The binder covers a largely nonpolar surface of the bacterial dethiobiotin synthetase BioD, where a loop rich in alanine, proline and leucine runs into a helix, with other loops alongside.

Target: MSGFFITGTDTGVGKTFFTKGLASALRQRGMRVGVMKPVETGCGPPEKRHPADALTLATAAGNDFDLACICPYQFEAPLAPEVAAHLEGQKIDSQVIVSAYQTISSQCDITLVEGAGGLMVPISHSYTMADLASDLQAPLLLVIDSKLGAVNHTLLTLETAASHNLEVRGYVLNQVSPEADLASETNAELLSRHTDIPCLGAISWSPVPDHDQTEIINNAIDWNMLLGSERQDLLDRFANRRGHTT

Starting nanobody: EVQLQASGGGFVQPGGSLRLSCAASGYLSDDEPIGWFRQAPGKEREFVSAITGGDDPTTYYADSVKGRFTISRDNSKNTVYLQMNSLRAEDTATYYCAPLNKDSAISLSSWSDYWGQGTQVTVSS

Modelled complex:
């Protein structure tokens, strides 16, 4: 495998925070990391286009790939992807995304692809983020917030992935607000009882989001579970560079 | 959890006017973008209009309705309106409203739970 597809249970679960932190942590460990946000909406008008998520990921990865390769589809309106594309007289061509992924991933140790919204978000006629993940042959990383009802939404998402024969490498519990109490711990316990999909870690909310992201991800993620099945070569490089992660 | 209900359809002559309403059955965030869609018999569902949320909402229109239709929202009533003027026979369709946030499962090409029953608009002489 050459990369992961990052998806979430719904809006606001912290996909970009997680993907940024994961990219930074892998880069700090000496990896050349590819990143993609294939479709981004709410980017503003063509003369002032600002794909904020894609730019955030690009900065974290620290390489010089063209933004058009990282984010092939940038649309003005902050609406569902297919509608935003339609408003500009465009259709999203999955082959453009697949080709961009191949270009980036051929030059990288690992590539992280952030989906738009959840797994069943359509991007073109009868084609969803799930279909894209399948076409990229990228295992899923599922980002879950710590709110009430997250367990049910997560189990539904896992069933959807299974019905599409998508591999879910694991899920990450992300505390998206300071108001969380024991909800995150309770959600982890309930999920462990109802699915065999592994928990890769739990990320606590931090009031200082920018300079702690890499350290937070480094400490929270089970790297052996994330990489050990297919990318032991990368894990071996972690052991040789352990002093860089402090 | 929020269900959107379209209403206000009816029978009207060419050149006439109707106002459609999209009302929420529960809490609807002022930030939630809402869209109108329509489907005529034997045709695919098409986008009509959308309005974003917030204090300074942006409106969007399909080319076929620009200048004739006006979308607006009244957050105090949890309602979005579509004012349809200068109606034509081609506007005959069932009209639906749905949330259009970035995570919406809304598709131009497939059915979604958000579509509900819709409201019929018939423009006939």
């Amino acid at each position: 495998m050459s990369g992961f597809f990052i998806t979430g249970t719904d809006t606001g679960v912290g996909k970009t925070f997680f993907t940024k932190g994961l990219a930074s942590a892998l880069r700090q460990r000496g990896m050349r990391v590819g990143v993609m946000k294939p479709v981004e909406t709410g980017c503003g008008p063509p003369e002032k286009r600002h794909p904020a998520d894609a730019l955030t990921l690009a900065t974290a990865a620290g390489n010089d790939f063209d933004l058009a390769c990282i984010c092939p589809y940038q649309f003005e309106a902050p609406l569902a992807p297919e509608v935003a594309a339609h408003l500009e007289g465009q259709k999203i061509d999955s082959q453009v995304i697949v080709s961009a992924y191949q270009t980036i991933s051929s030059q990288c140790d690992i590539t992280l692809v952030e989906g738009a919204g959840g797994l069943m978000v359509p991007i073109s006629h009868s084609y969803t983020m799930a279909d894209l993940a399948s076409d990229l042959q990228a295992p899923l990383l599922l980002v879950i917030d710590s709110k009430l009802g997250a367990v049910n939404h997560t189990l539904l998402t896992l069933e959807t992935a299974a019905s599409h024969n998508l591999e879910v490498r694991g899920y990450v519990l992300n505390q998206v607000s300071p108001e969380a109490d024991l909800a995150s711990e309770t959600n982890a316990e309930l999920l462990s009882r109802h699915t065999d999909i592994p928990c890769l870690g739990a990320i606590s909310w931090s009031p200082v989001p920018d300079h702690d992201q890499t350290e937070i991800i480094n400490n929270a993620i089970d790297w052996n579970m994330l990489l050990g099945s297919e990318r032991q070569d990368l894990l071996d490089r972690f052991a040789n560079r352990r002093g860089h992660t402090t | 959890e929020v269900q959107l209900q379209a209403s206000g359809g009816g029978f009207v002559q060419p050149g006439g006017s109707l106002r459609l309403s999209c009302a929420a059955s529960g809490y609807l965030s002022d930030d939630e973008p809402i869209g109108w869609f329509r489907q005529a018999p034997g045709k695919e569902r098409e986008f009509v209009s959308a309005i974003t949320g917030g204090d300074d909402p942006t409106t969007y229109y399909a080319d076929s309705v620009k200048g004739r239709f006006t979308i607006s929202r009244d957050n105090s009533k949890n309602t979005v309106y579509l004012q349809m003027n200068s109606l034509r026979a081609e506007d005959t369709a069932t009209y639906y409203c749905a949330p259009l946030n970035k995570d919406s499962a809304i598709s131009l090409s497939s059915w979604s739970d958000y579509w509900g029953q819709g409201t019929q608009v018939t423009v006939s002489s």

All structures and binding outcomes here come from computation, not measurement. Numbering runs sequentially along each chain, without an antibody scheme. Substitutions are always in the binder, and target residues are identified as such.

## Trial 1: Positions 100 and 107

Problem: What is the net effect on binding of L100Y with S107N, both in CDR3?

Solution: A large predicted loss. Originally, L100 rests against target L79 and V83, while S107 hydrogen-bonds to target E82. The variant has no reliable pose. Tyrosine may be too bulky, but the pair cannot be separated.

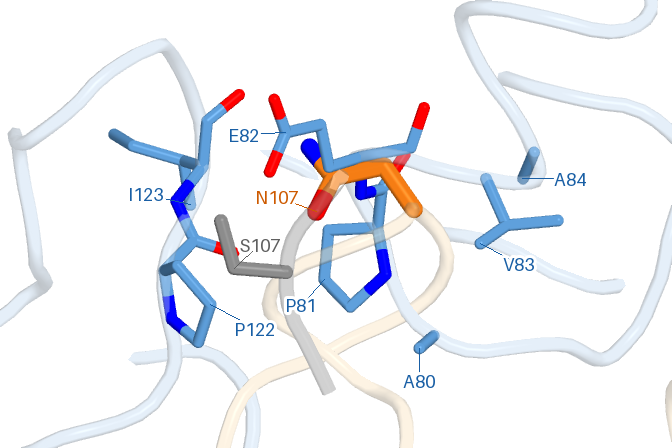
S107N is overlaid on the earlier pose near target E82 and P122, with the old side chain gray, the new orange and target residues blue. Throughout, dashed lines are the polar contacts of just the one model drawn; the discussion ignores those that don't recur across predictions.

## Trial 2: Position 104

Problem: Would S104V in CDR3 count as affinity-maturing?

Solution: No, it erodes predicted affinity. Serine grazes target A80, V121 and P122; valine grazes only the first two. Binder A105 gains contact with target M120, so the contacts do not explain the decline.

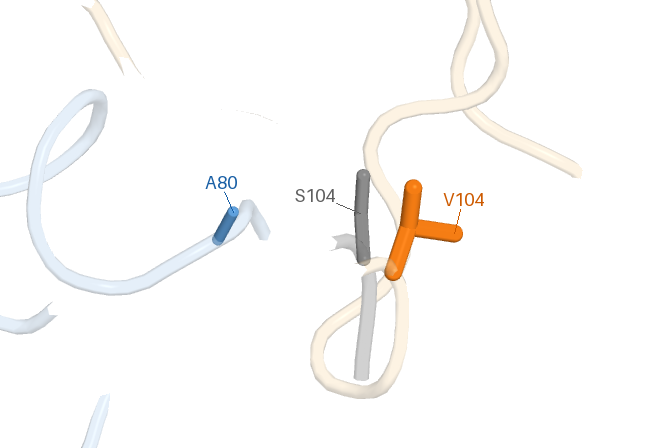
S104V is shown beside target A80.

## Trial 3: Position 100

Problem: True or false: L100F costs the binder some binding.

Solution: True, much is predicted to be lost. Leucine meets target L79 and V83 and makes a backbone hydrogen bond with target A80. Phenylalanine yields no dependable pose, suggesting that this spot cannot accommodate a ring.

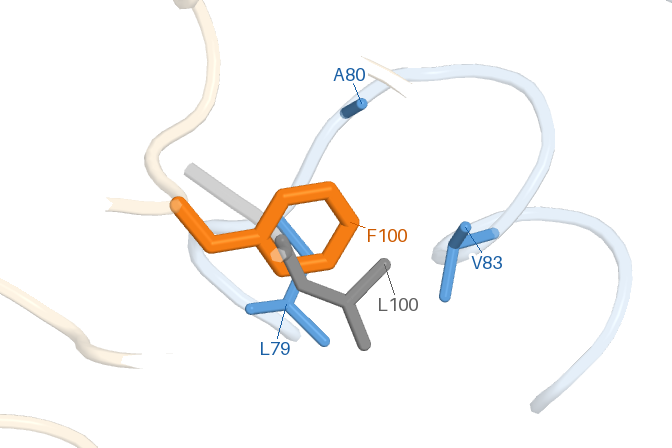
L100F is shown with target L79, A80 and V83.

## Trial 4: Position 106

Problem: Does I106P in CDR3 make a better binder?

Solution: No, a far worse one is predicted. Isoleucine only brushes target P122, yet proline leaves the placement uncertain. Its rigid backbone may distort the loop.

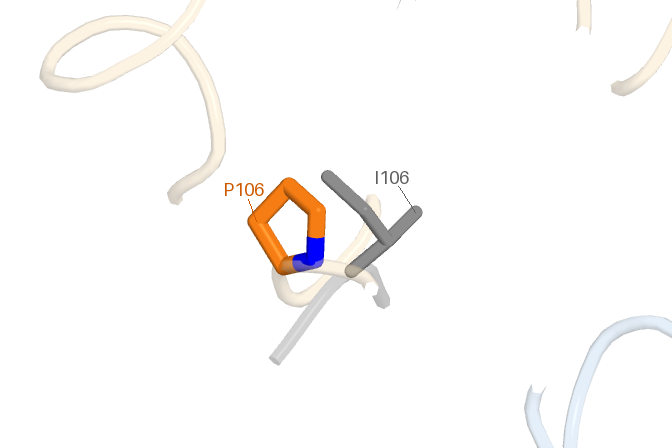
I106P is overlaid on the earlier pose, with no target residue close enough to draw.

## Trial 5: CDR2 and CDR3

Problem: Do A50Y, T52I, L100Y and L108Y strengthen or weaken the complex?

Solution: They greatly weaken the modelled complex. In CDR2, A50 skims target L79 and T52 meets target P78; in CDR3, L108 lies against target E82 and H86. No trustworthy pose remains. Crowding is plausible, with a ring again at 100.

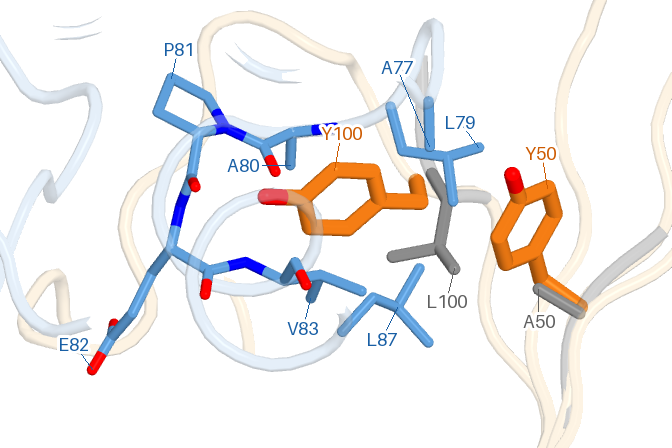
L100Y and A50Y are overlaid on the earlier pose near target L79 and V83.

## Trial 6: All three CDRs

Problem: What is the net effect of P33G, A50T, T52A and D103E?

Solution: Predicted binding falls sharply. P33 in CDR1 lies against target L79, and D103 in CDR3 hydrogen-bonds to target T11. The variant cannot be placed reliably. Shrinking 33 and 52 may remove packing, and glutamate may overreach.

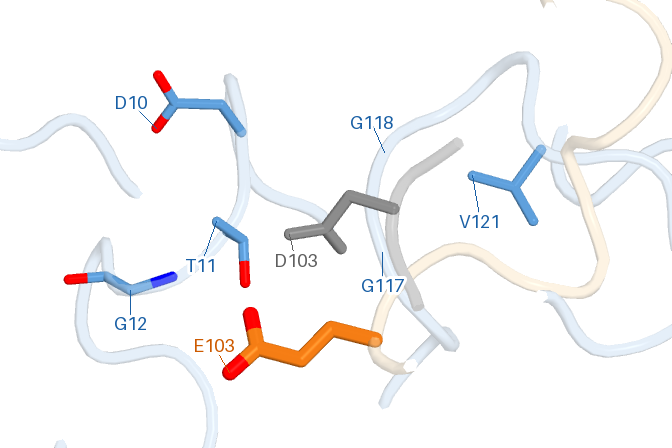
D103E is overlaid on the earlier pose near target T11 and G117.

## Trial 7: CDR1 and CDR3

Problem: Would P33F, L100I, S104P and S107F together mature affinity?

Solution: No, computed affinity erodes severely. Rings replace small residues beside target L79 and E82, removing the hydroxyl that bonds to the latter, while proline constrains CDR3. No convincing pose emerges, and no single cause is isolated.

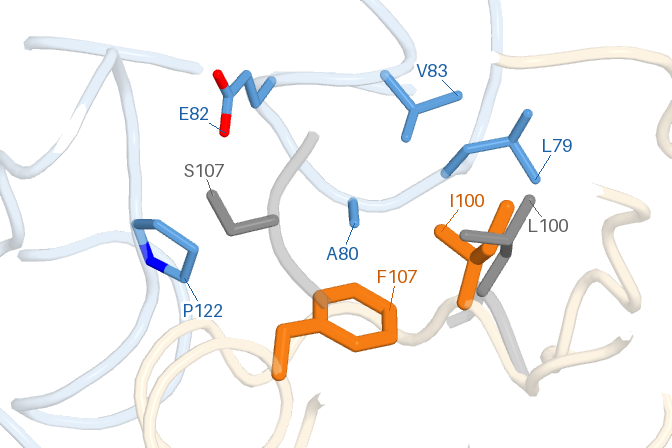
L100I and S107F are overlaid on the earlier pose near target L79, E82 and V83.

## Trial 8: Positions 101 and 102

Problem: True or false: N101I with K102P, in CDR3, costs binding.

Solution: True, the predicted cost is large. N101 lightly touches target L79 and A80. K102 contacts target P78 and hydrogen-bonds to the backbone of target T41, which proline's side chain cannot do. The new pose is uncertain.

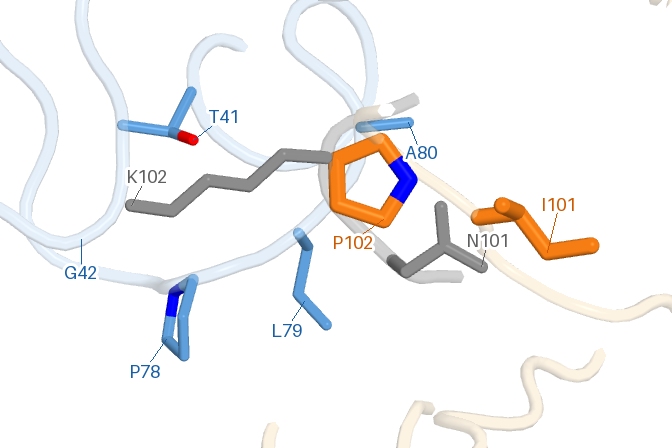
K102P and N101I are shown near target T41, P78 and L79.

## Trial 9: Position 100

Problem: Does L100V make a better binder?

Solution: Yes, it is predicted to. Valine gives up leucine's packing on target L79 and V83 but keeps the backbone bond to target A80. Binder N101 now bonds there too, although binder S107 loses its bond to target E82. A shorter side chain may let the backbones pair more closely. V100 is carried forward.

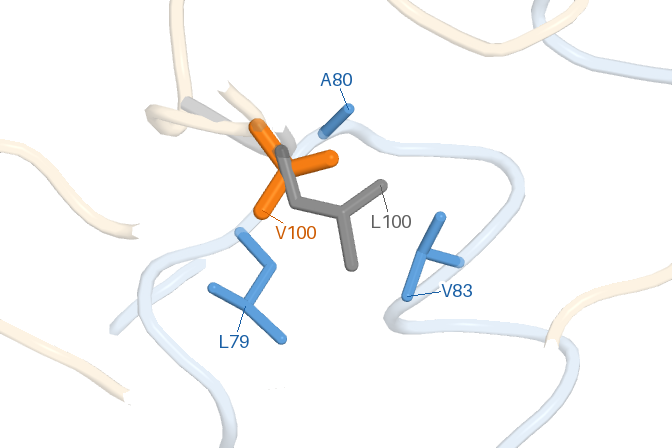
L100V is shown with target L79, A80 and V83.

## Trial 10: Position 106

Problem: Does I106V strengthen or weaken the complex?

Solution: Neither, according to the prediction. Isoleucine has no consistent contact in the best design so far, and valine merely skims target A80, V83 and P122. Such light contact apparently adds little, and I106 stays.

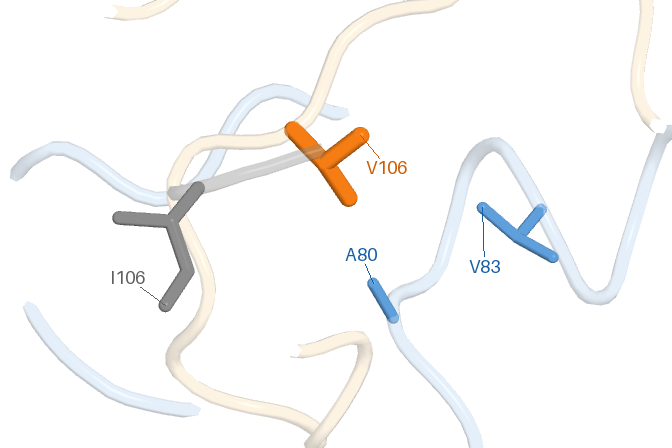
I106V is shown near target A80 and V83, with the old binder overlaid on the new pose.

## Trial 11: Positions 100 and 101

Problem: What is the net effect of V100L with N101V?

Solution: A large loss in predicted binding. Both existing residues make backbone bonds to target A80. Restoring leucine and placing a branched side chain next door leaves no credible pose, perhaps by disturbing that pairing.

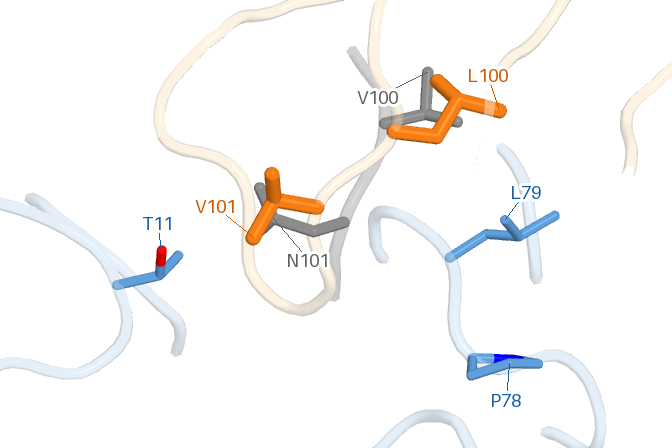
N101V and V100L are shown near target T11, P78 and L79.

## Trial 12: Position 101

Problem: Would N101V alone be affinity-maturing?

Solution: No, predicted affinity drops steeply. The backbone bond to target A80 dwindles to a glancing contact, though binder K102 gains packing on target T41. Branching close to the backbone may hinder the required conformation, and could also account for the previous trial.

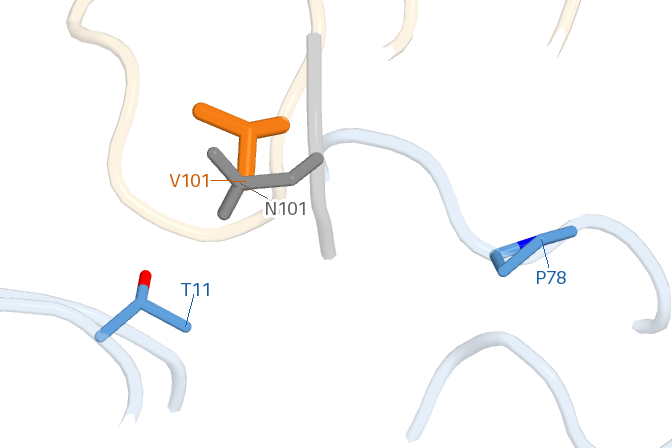
N101V is shown near target T11 and P78.

## Trial 13: All three CDRs

Problem: True or false: P33V, T52R, N101H and D103P together cost binding.

Solution: True, a heavy loss is predicted. The original residues meet target L79, P78, A80 and T11, respectively; the variant has no reliable placement. Bulkier residues at 52 and 101, or proline at 103, could be responsible.

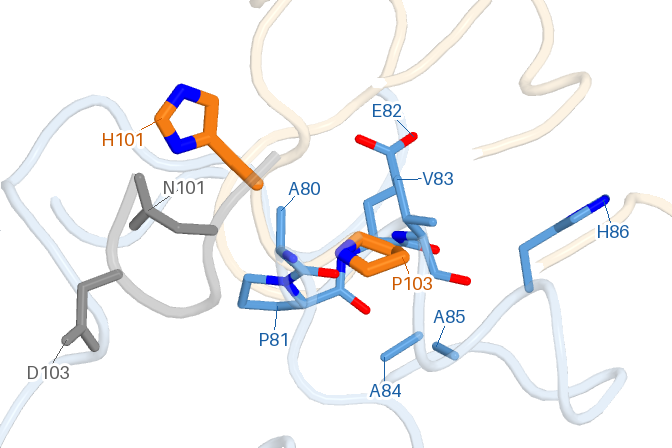
N101H and D103P are overlaid on the earlier pose, with target A80 through H86 drawn.

## Trial 14: Positions 107 and 111

Problem: Do S107G and W111I, both in CDR3, make a better binder?

Solution: Yes, modelled binding improves. Serine brushes target P122, while glycine brushes target E82 as well. Neither residue at 111 makes steady contact. Binder L108 regains its backbone bond to target E82, perhaps because the loop settles differently. Neither substitution earns sole credit, and both are kept.

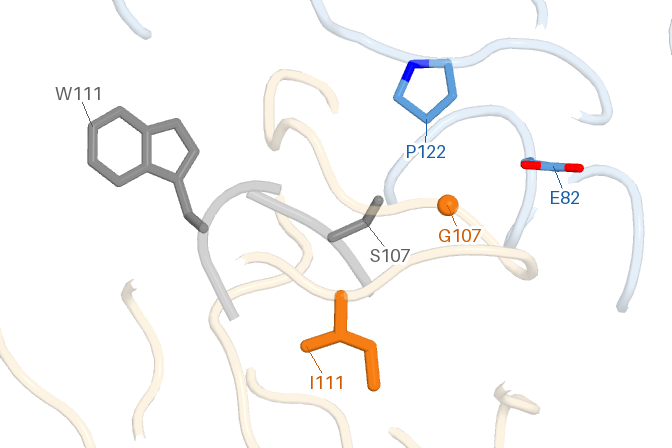
S107G and W111I are shown with target E82 and P122, the old binder overlaid on the new pose.

## Trial 15: Positions 100 and 102

Problem: Do V100K and K102Y strengthen or weaken the complex?

Solution: They are expected to weaken it greatly. V100 bonds to target A80, and K102 lightly touches several target residues, including T41 and P78. No dependable pose results. A long, charged lysine may suit the nonpolar surroundings of 100 poorly, though tyrosine could also interfere.

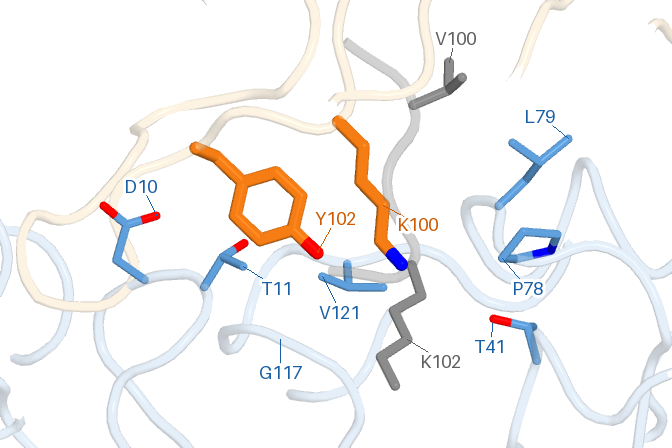
K102Y and V100K are overlaid on the earlier pose near target T41, P78 and L79.

## Trial 16: Along CDR3

Problem: What is the net effect of N101G, S104V, I106V and S112Y?

Solution: A net gain in predicted binding. G101 keeps the backbone bond to target A80, the light contacts at 104 and 106 are unchanged, and 112 still has no steady contact. Binder A105 gains packing on target V121. Glycine may ease backbone pairing, but its contribution is not isolated. S104V hurt the starting design, so its effect either depends on context or is outweighed here. All four are kept.

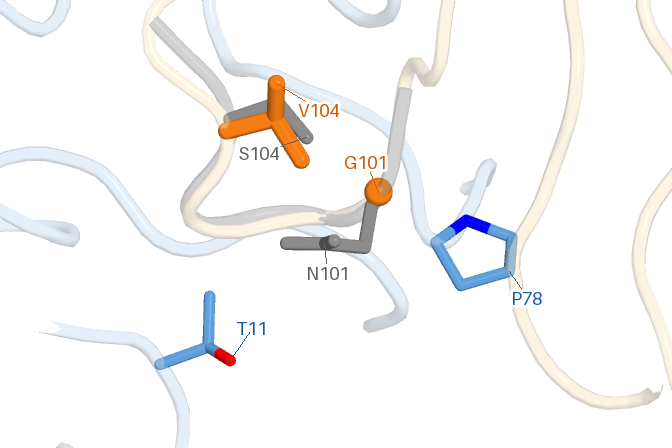
N101G and S104V are shown with target T11 and P78.

## What the target wants

The best design overall carries L100V, N101G, S104V, I106V, S107G, W111I and S112Y. It has a confidently modelled interface and is predicted to bind far better than the start.

Final nanobody: EVQLQASGGGFVQPGGSLRLSCAASGYLSDDEPIGWFRQAPGKEREFVSAITGGDDPTTYYADSVKGRFTISRDNSKNTVYLQMNSLRAEDTATYYCAPVGKDVAVGLSSIYDYWGQGTQVTVSS

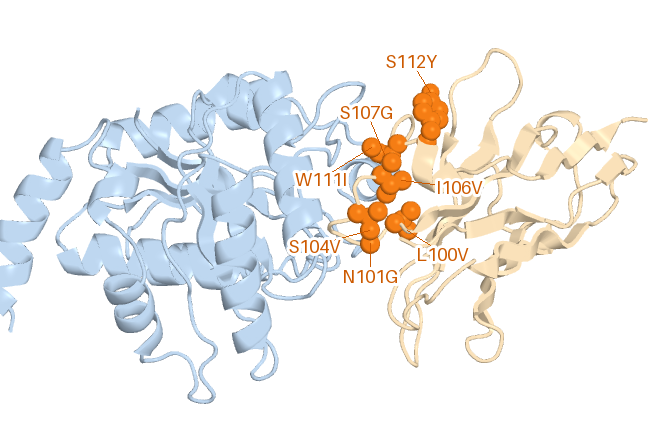
The final complex shows the target in pale blue, the binder in pale orange and the changed side chains as orange spheres.

The predictions favor backbone pairing between binder positions 100 and 101 and target A80, with compact valine at 100 and glycine or asparagine at 101. Around this, binder P33, T52 and K102 and the framework aromatics F37, F47 and Y60 cover target A77, P78, L79, V83, H86 and L87. The aromatics suit this mostly nonpolar patch, though they are never varied.

Further along CDR3, small A105 and S110 fit against target M120, V121 and P122. Hydrogen bonds join binder D103 to the backbone of target G117, the binder L108 backbone to target E82, and binder S109 to target H125. Glycine at 107 accompanies a predicted gain.

The predictions disfavor a ring at 100, valine at 101 and proline at 106. Lysine at 100 and other CDR3 prolines are suspect too, though they appear only in combinations.